User: One face of BRISC and BRCA1-A complex member 2 mixes aromatic rings with charged side chains, across a helix and neighboring loops. How can a nanobody cover the greasy parts without burying a charge that has no partner?

Target: LCVCVREQVQYITQGYQKRREYIAAFLSHFGESIAEYDAEGFTKISLLLEGLEFFFMVHIVELPLYFPRDQPTFTFQSVYQYGSTGQPFVQVQKSYPYSPRWDGNEMAKRARVYFEEFSPQFREAAVANGKP

Starting nanobody: QVQLVESGGGLVQAGDSLRVSCAGSGFNFRFLSMGWFRQAPGKEREFVASIDWLGDTNYADSVRGRFTISRDNAESMMYLQMNSLKPEDTAVYYCAASTRVDLEDLIGSPELYWGQGTQVTVSS

The two are predicted to dock like this:
């Protein structure tokens, strides 16, 4: 087995371990709010969260190839409003406070704070731009 | 898109104080980490201070205790209060912003948004 193949396997293994760490931390920190997660590849997790007198979902799908260097995308989904084609209203957040140096637990704690602080803005956007 | 405009630079005497400001505009301004970098003639741009979206601050050792960074999210403003200025503080001061919390580690990264800079000159 050549050195370049071993390095590629090691890189893929480290990515899997980092994704697993992230998902495990979210399971631990969000337990009761977990709607679903990928137990085999650790590539996605979905949360059902409660803000001030409303519920919303956050989907974290297909953690990036170069995680944690590249940050995950959060897709906020309304449970009340729909888009123009009848799908649930969503808002994709690729730019949120993030550090690749955080471990999984810190990433989960920081994500919880962000979801709480952003959710009123998401609710306003869903009411303004979505259809009941 | 983030836009940053600095103001408040000028010429002062050693020991004086000066306050530089950064006006920001853009979607989700309150969720950005913001900071100041500076570049003296012939030198590399260096980190001065940062303040994250929750208000936590960080300072370069050379300015700790003399400079204070602050922000006003309602007015989309960030400030750097510079006290006890020294001739070695002479530089162009740049406002910077990112969604990344670790601004000090991002110098040279495309993930930093930059202002145009404001000149601060401290004469002896």
């Amino acid at each position: 087995l050549c050195v370049c193949v071993r390095e590629q396997v090691q890189y893929i293994t480290q990515g899997y371990q980092k994704r697993r760490e992230y998902i495990a931390a979210f399971l631990s920190h969000f337990g009761e709010s977990i709607a679903e997660y990928d137990a085999e590849g650790f590539t996605k997790i979905s949360l059902l969260l409660e803000g001030l007198e409303f519920f919303f979902m956050v989907h974290i799908v297909e953690l990036p190839l170069y995680f944690p260097r590249d940050q995950p995308t959060f897709t906020f989904q309304s449970v009340y409003q729909y888009g123009s084609t009848g799908q649930p209203f969503v808002q994709v957040q690729k730019s949120y406070p993030y550090s690749p140096r955080w471990d999984g637990n810190e990433m989960a704690k920081r994500a919880r704070v962000y979801f709480e602080e952003f959710s009123p803005q998401f609710r306003e956007a869903a009411v303004a731009n979505g259809k009941p | 898109q983030v836009q940053l405009v600095e103001s408040g630079g000028g010429l002062v005497q050693a020991g004086d104080s000066l306050r530089v400001s950064c006006a920001g505009s853009g979607f989700n301004f309150r969720f950005l980490s913001m900071g100041w970098f500076r570049q003296a003639p012939g030198k590399e741009r260096e980190f001065v201070a940062s303040i994250d979206w929750l208000g936590d601050t960080n300072y370069a050792d050379s300015v700790r205790g003399r400079f204070t960074i602050s922000r006003d999210n309602a007015e989309s403003m960030m400030y750097l209060q510079m006290n006890s200025l020294k001739p070695e503080d002479t530089a162009v001061y740049y406002c910077a912003a990112s969604t990344r919390v670790d601004l000090e580690d991002l110098i040279g990264s495309p993930e930093l948004y930059w202002g145009q800079g404001t000149q601060v000159t401290v004469s002896s």

Expert: It has to match both chemistries at close range. The structures and binding outcomes here are predictions, with no affinity measurements behind them. Numbering runs sequentially along each chain, not by an antibody scheme.

Initially, the nanobody's F31 and W53 lie against the target's P97 and the helix around Y114, while CDR3 follows the target loop from S95 to W102. Each step makes swaps in the nanobody and is compared with the incumbent, the best design so far.

User: What happens with N28R and V101I?

Expert: Predicted affinity falls sharply. N28 in CDR1 hydrogen-bonded to the target's Q121. V101 in CDR3 rested against the target's P97, Y98 and W102, pairing backbones with Y98. The variant has no reliable placement. Both replacements are larger, but either could be responsible, and neither is kept.

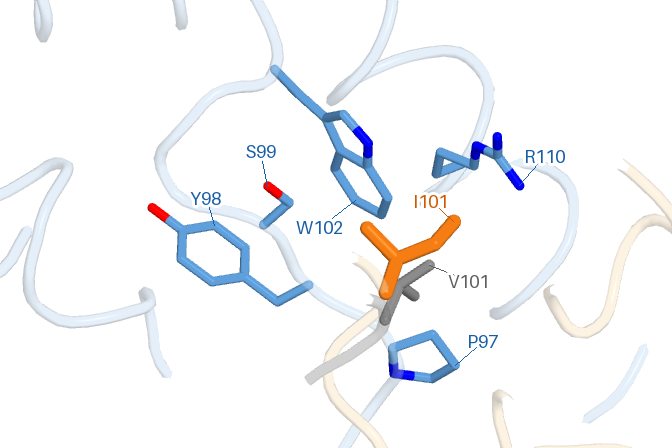
V101I beside the target's P97, Y98 and W102, with the old side chain gray, the new one orange and target residues blue. Each close-up shows one of several predicted models, with close polar atoms joined by dashes; some don't hold up in repeat predictions, and the text doesn't count them.

User: And F27H with D105W?

Expert: The modelled interaction gets stronger, making this the incumbent. In CDR1, F27 had no steady contact, and H27 only grazes the target's Q121. In CDR3, position 105 trades a salt bridge with the target's R101 for packing against it. Aromatic rings can suit arginine, though the credit cannot be divided between the swaps.

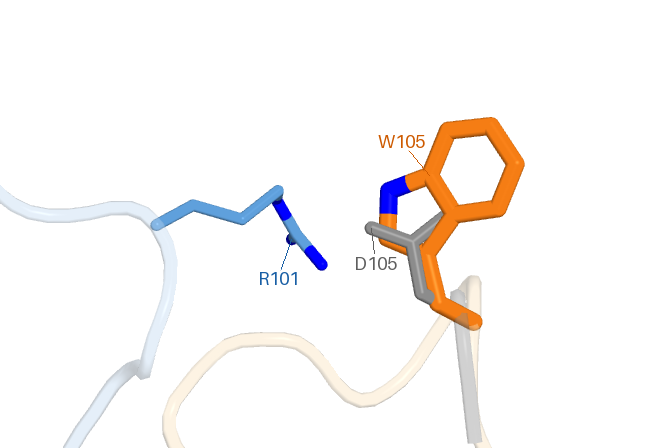
D105W beside the target's R101.

User: How does N28G fare?

Expert: It is computed to be unfavorable and is dropped. Glycine has no amide side chain to hydrogen-bond with the target's Q121, and that lost contact may explain the decline.

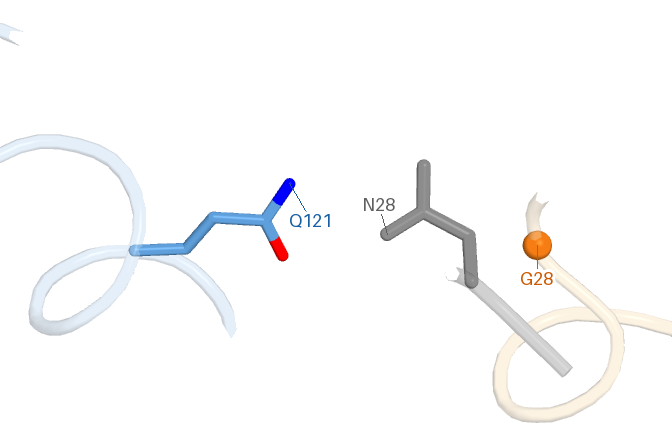
N28G beside the target's Q121.

User: What about D52L?

Expert: This is expected to reduce affinity greatly. D52 in CDR2 formed a salt bridge with R110 on the target helix. Leucine is similar in size but uncharged, and the model no longer settles on a binding position. The charge pair probably anchors this loop, and D52 stays.

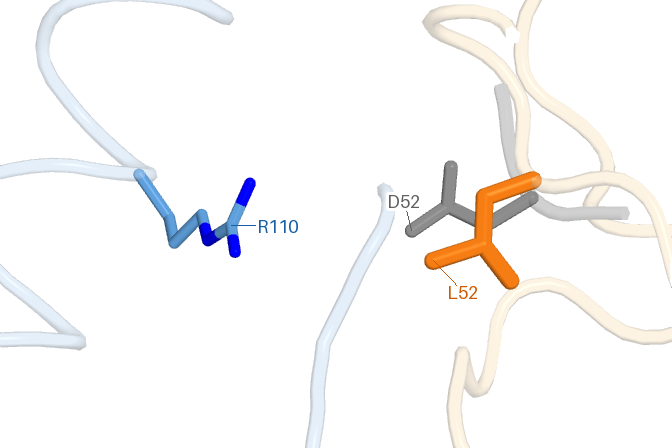
D52L beside the target's R110.

User: Suppose CDR3 takes R100G and D102F.

Expert: The modelled interaction gets much weaker. The nanobody's R100 lay against the target's Y98 and P100, despite the like charge of the target's R101 nearby, and its D102 formed a salt bridge with that arginine. No credible complex emerges. Lost packing, a looser backbone or the missing charge could each contribute, and both swaps are discarded.

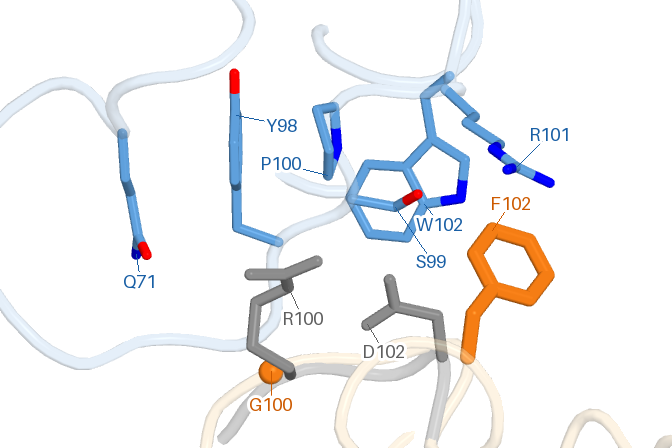
R100G and D102F near the target's Y98, P100 and R101.

User: What do F31L and L54F do together?

Expert: Predicted affinity drops steeply, leaving the incumbent in place. F31 in CDR1 nestled against the target's Y114, E117 and F118, and L54 in CDR2 touched its V113. Both positions remain hydrophobic, yet the variant cannot be placed with confidence, which suggests that shape matters.

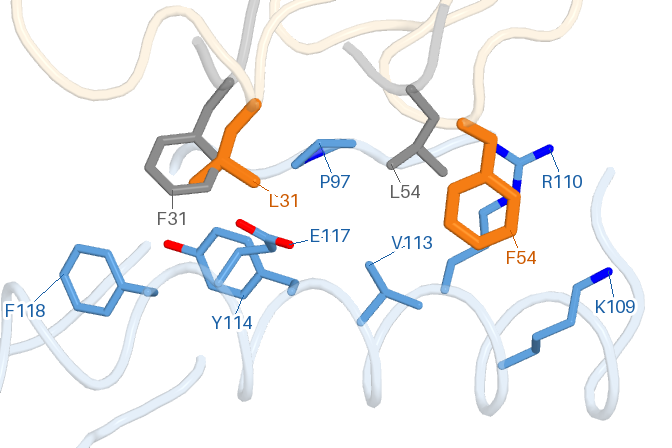
F31L and L54F near the target's V113, Y114, E117 and F118.

User: And F31L alone?

Expert: That is computed to be strongly unfavorable, again without a dependable pose. This swap is therefore enough to disrupt the modelled complex. Branched leucine probably cannot cover the target's Y114 and F118 as a flat ring does, so F31 remains.

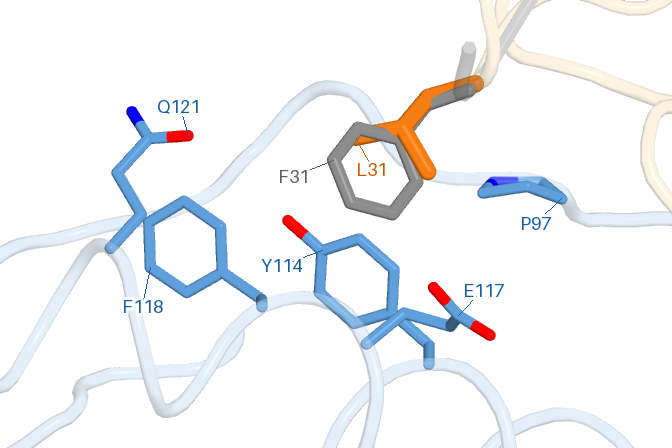
F31L beside the target's Y114, E117 and F118.

User: What about F31G?

Expert: The modelled interaction weakens greatly, and the swap is rejected. Glycine removes the whole side chain that met the target's Y114, E117 and F118, and no convincing placement is found. That fits a need for broad hydrophobic coverage here.

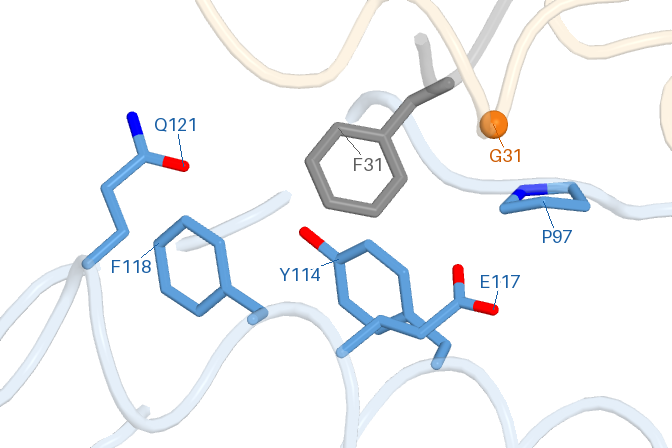
F31G beside the target's Y114, E117 and F118.

User: How do W53D and W105D compare?

Expert: Together they are expected to enhance affinity, and both enter the incumbent. W53 in CDR2 covered the target's P97, V113, Y114 and E117. D53 keeps only P97 of these but adds a salt bridge to R110. The nanobody's D56 also pairs with that arginine, and L54 leans on it.

In CDR3, D105 restores the salt bridge to the target's R101, and D102 gains a hydrogen bond to the target's S99. N28 loses its bond to the target's Q121. Better charge matching plausibly outweighs the lost contacts, though neither swap is isolated.

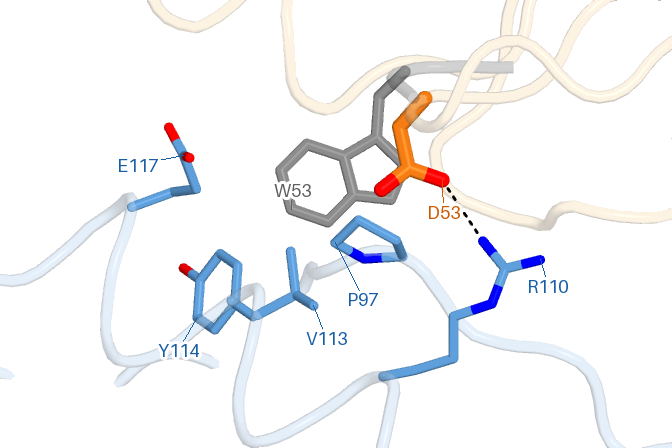
W53D near the target's P97, R110, V113, Y114 and E117.

User: What does V101Y do?

Expert: Predicted affinity falls a long way, so valine stays. It fitted against the target's Y98 and W102 while hydrogen-bonding to the Y98 backbone. With tyrosine, the pose becomes uncertain. A large ring may hold the two backbones apart.

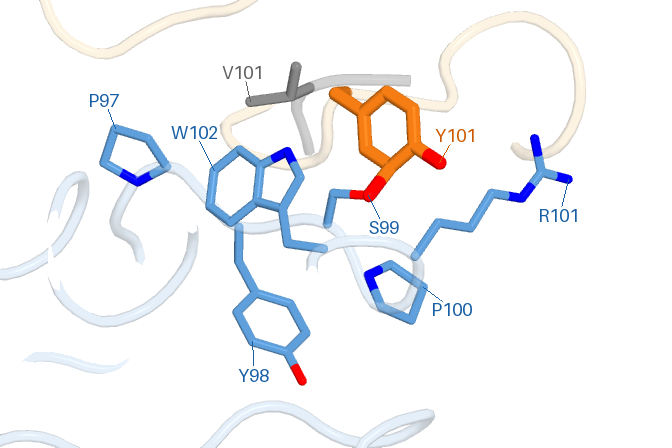
V101Y beside the target's Y98 and W102.

User: And L54V with D105G?

Expert: The pair is computed to be unfavorable and is set aside. V54 still touches the target's R110, as leucine did, but G105 gives up the salt bridge to the target's R101 and makes no steady contact. That loss is the more obvious suspect, although the shorter valine may contribute.

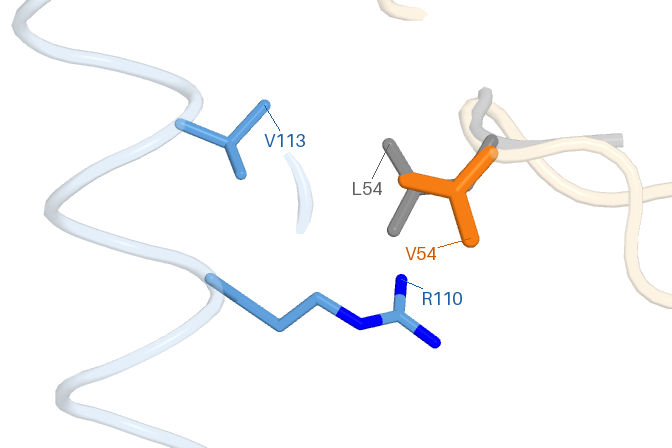
L54V near the target's R110 and V113.

User: How about D52Y?

Expert: The modelled interaction becomes far weaker, with no trustworthy pose. Tyrosine can hydrogen-bond, but it adds bulk and cannot replace the salt bridge to the target's R110. Like leucine, it points to a need for negative charge, and D52 is retained.

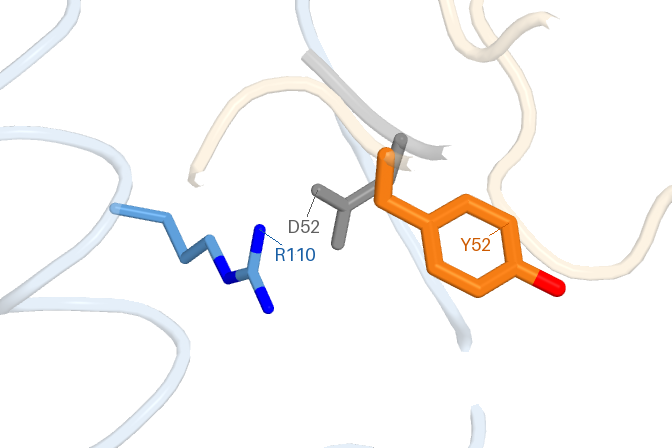
D52Y beside the target's R110.

User: What do F31L and L54F do on the present incumbent?

Expert: They are expected to reduce affinity, though less severely than before, and are not kept. F31 reached the target's P97, Y114, E117 and F118, whereas L31 reaches only the first two. F54 keeps the contact with the target's R110 and adds V113. The nanobody's V101 picks up the target's S99, but its T99 loses a backbone hydrogen bond to the target's Y98. A pose survives this time, perhaps because CDR2 now has more salt bridges.

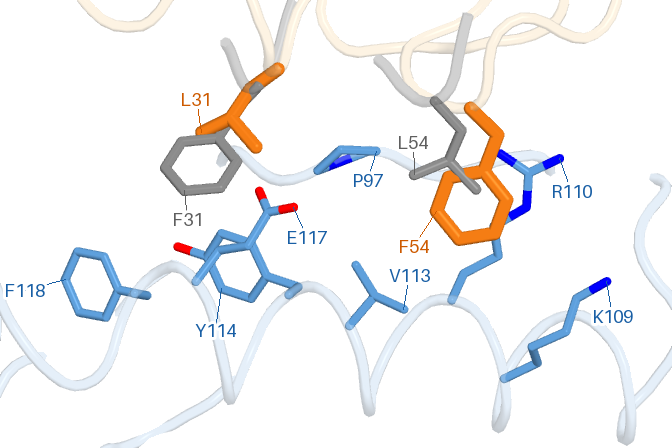
F31L and L54F near the target's P97, R110, V113, Y114, E117 and F118.

User: What happens with V101F?

Expert: It is computed to be highly unfavorable, and the incumbent stands. Valine's backbone pairing with the target's Y98 and packing on W102 give way to an unresolved pose. Phenylalanine lacks tyrosine's hydroxyl, so bulk is the likelier problem for both.

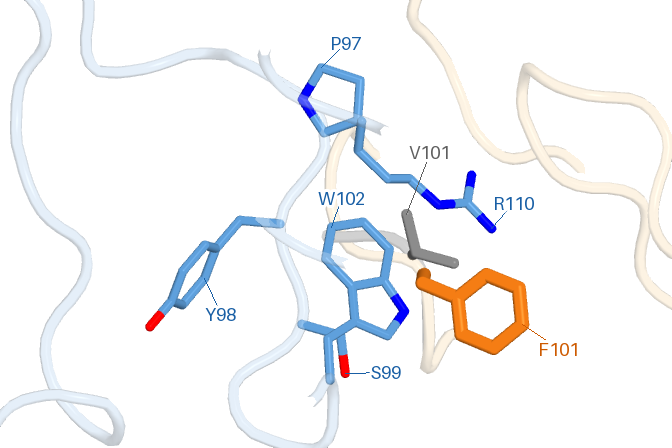
V101F beside the target's Y98 and W102.

User: And D52E with D53W?

Expert: Predicted affinity is essentially unchanged, so the incumbent remains. E52 preserves the salt bridge to the target's R110. W53 gives up its own bridge but spreads from the target's P97 onto V113, Y114 and E117.

L54 shifts from the target's R110 to V113, and N28 regains its bond to the target's Q121. The nanobody's V101 touches the target's S99, while D102 loses its hydrogen bond there. The gains and losses appear to cancel.

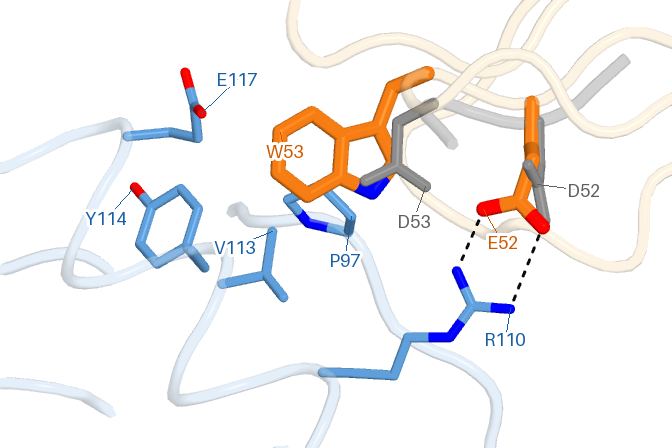
D52E and D53W near the target's P97, R110, V113, Y114 and E117.

User: What about D102Y?

Expert: Predicted affinity rises, and this becomes the incumbent. The aspartate hydrogen-bonded to the target's S99 and paired with its R101. Tyrosine instead lies against the target's S99, R101 and W102, and hydrogen-bonds to that tryptophan. The nanobody's R100 gains a hydrogen bond to the target's R69 backbone, while D56 loses its bridge to R110.

A ring with a polar tip seems to suit this spot, perhaps because D105 still balances the arginine's charge. The earlier D102F result may have reflected its partner R100G or the missing hydroxyl.

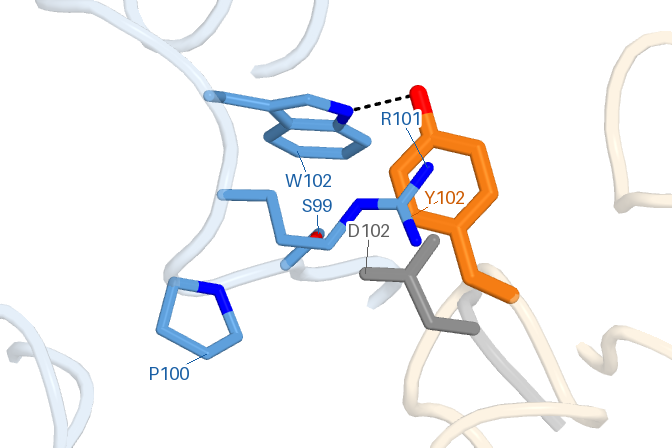
D102Y beside the target's S99, R101 and W102.

User: Which design is best overall?

Expert: The one carrying F27H, W53D and D102Y. Its predicted affinity is far above the start's, although confidence in the modelled interface is only moderate.

Final nanobody: QVQLVESGGGLVQAGDSLRVSCAGSGHNFRFLSMGWFRQAPGKEREFVASIDDLGDTNYADSVRGRFTISRDNAESMMYLQMNSLKPEDTAVYYCAASTRVYLEDLIGSPELYWGQGTQVTVSS

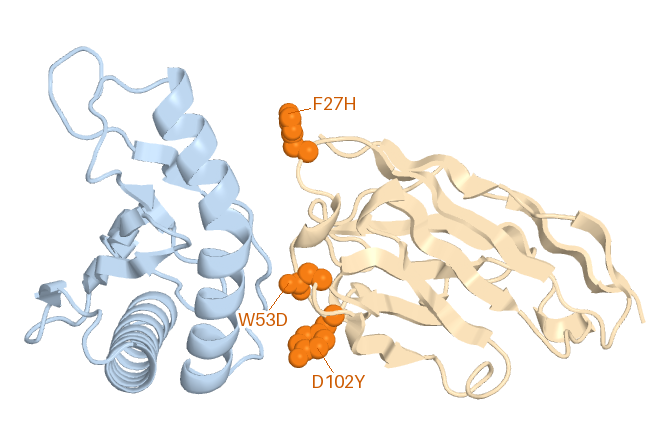
The whole final complex, with the target pale blue, the nanobody pale orange and side chains that differ from the start as orange spheres.

User: So what does this target want from a binder?

Expert: The predictions favor an aromatic ring at nanobody position 31, covering the target's P97, Y114, E117 and F118. They favor an acid at 52 facing the target's R110. Position 53 can supply a second acid, or tryptophan packing in a design with E52.

In CDR3, the favored arrangement has T99 and a compact V101 pairing backbones with the target's Y98, and R100 reaching the target's R69 and Q71. Tyrosine at 102 meets the target's S99, R101 and W102, with D105 answering the arginine's charge.

The predictions argue against shrinking F31, removing the charge at 52 or putting a ring at 101. More tentatively, since these swaps came in pairs, they discourage glycine at 100 or 105.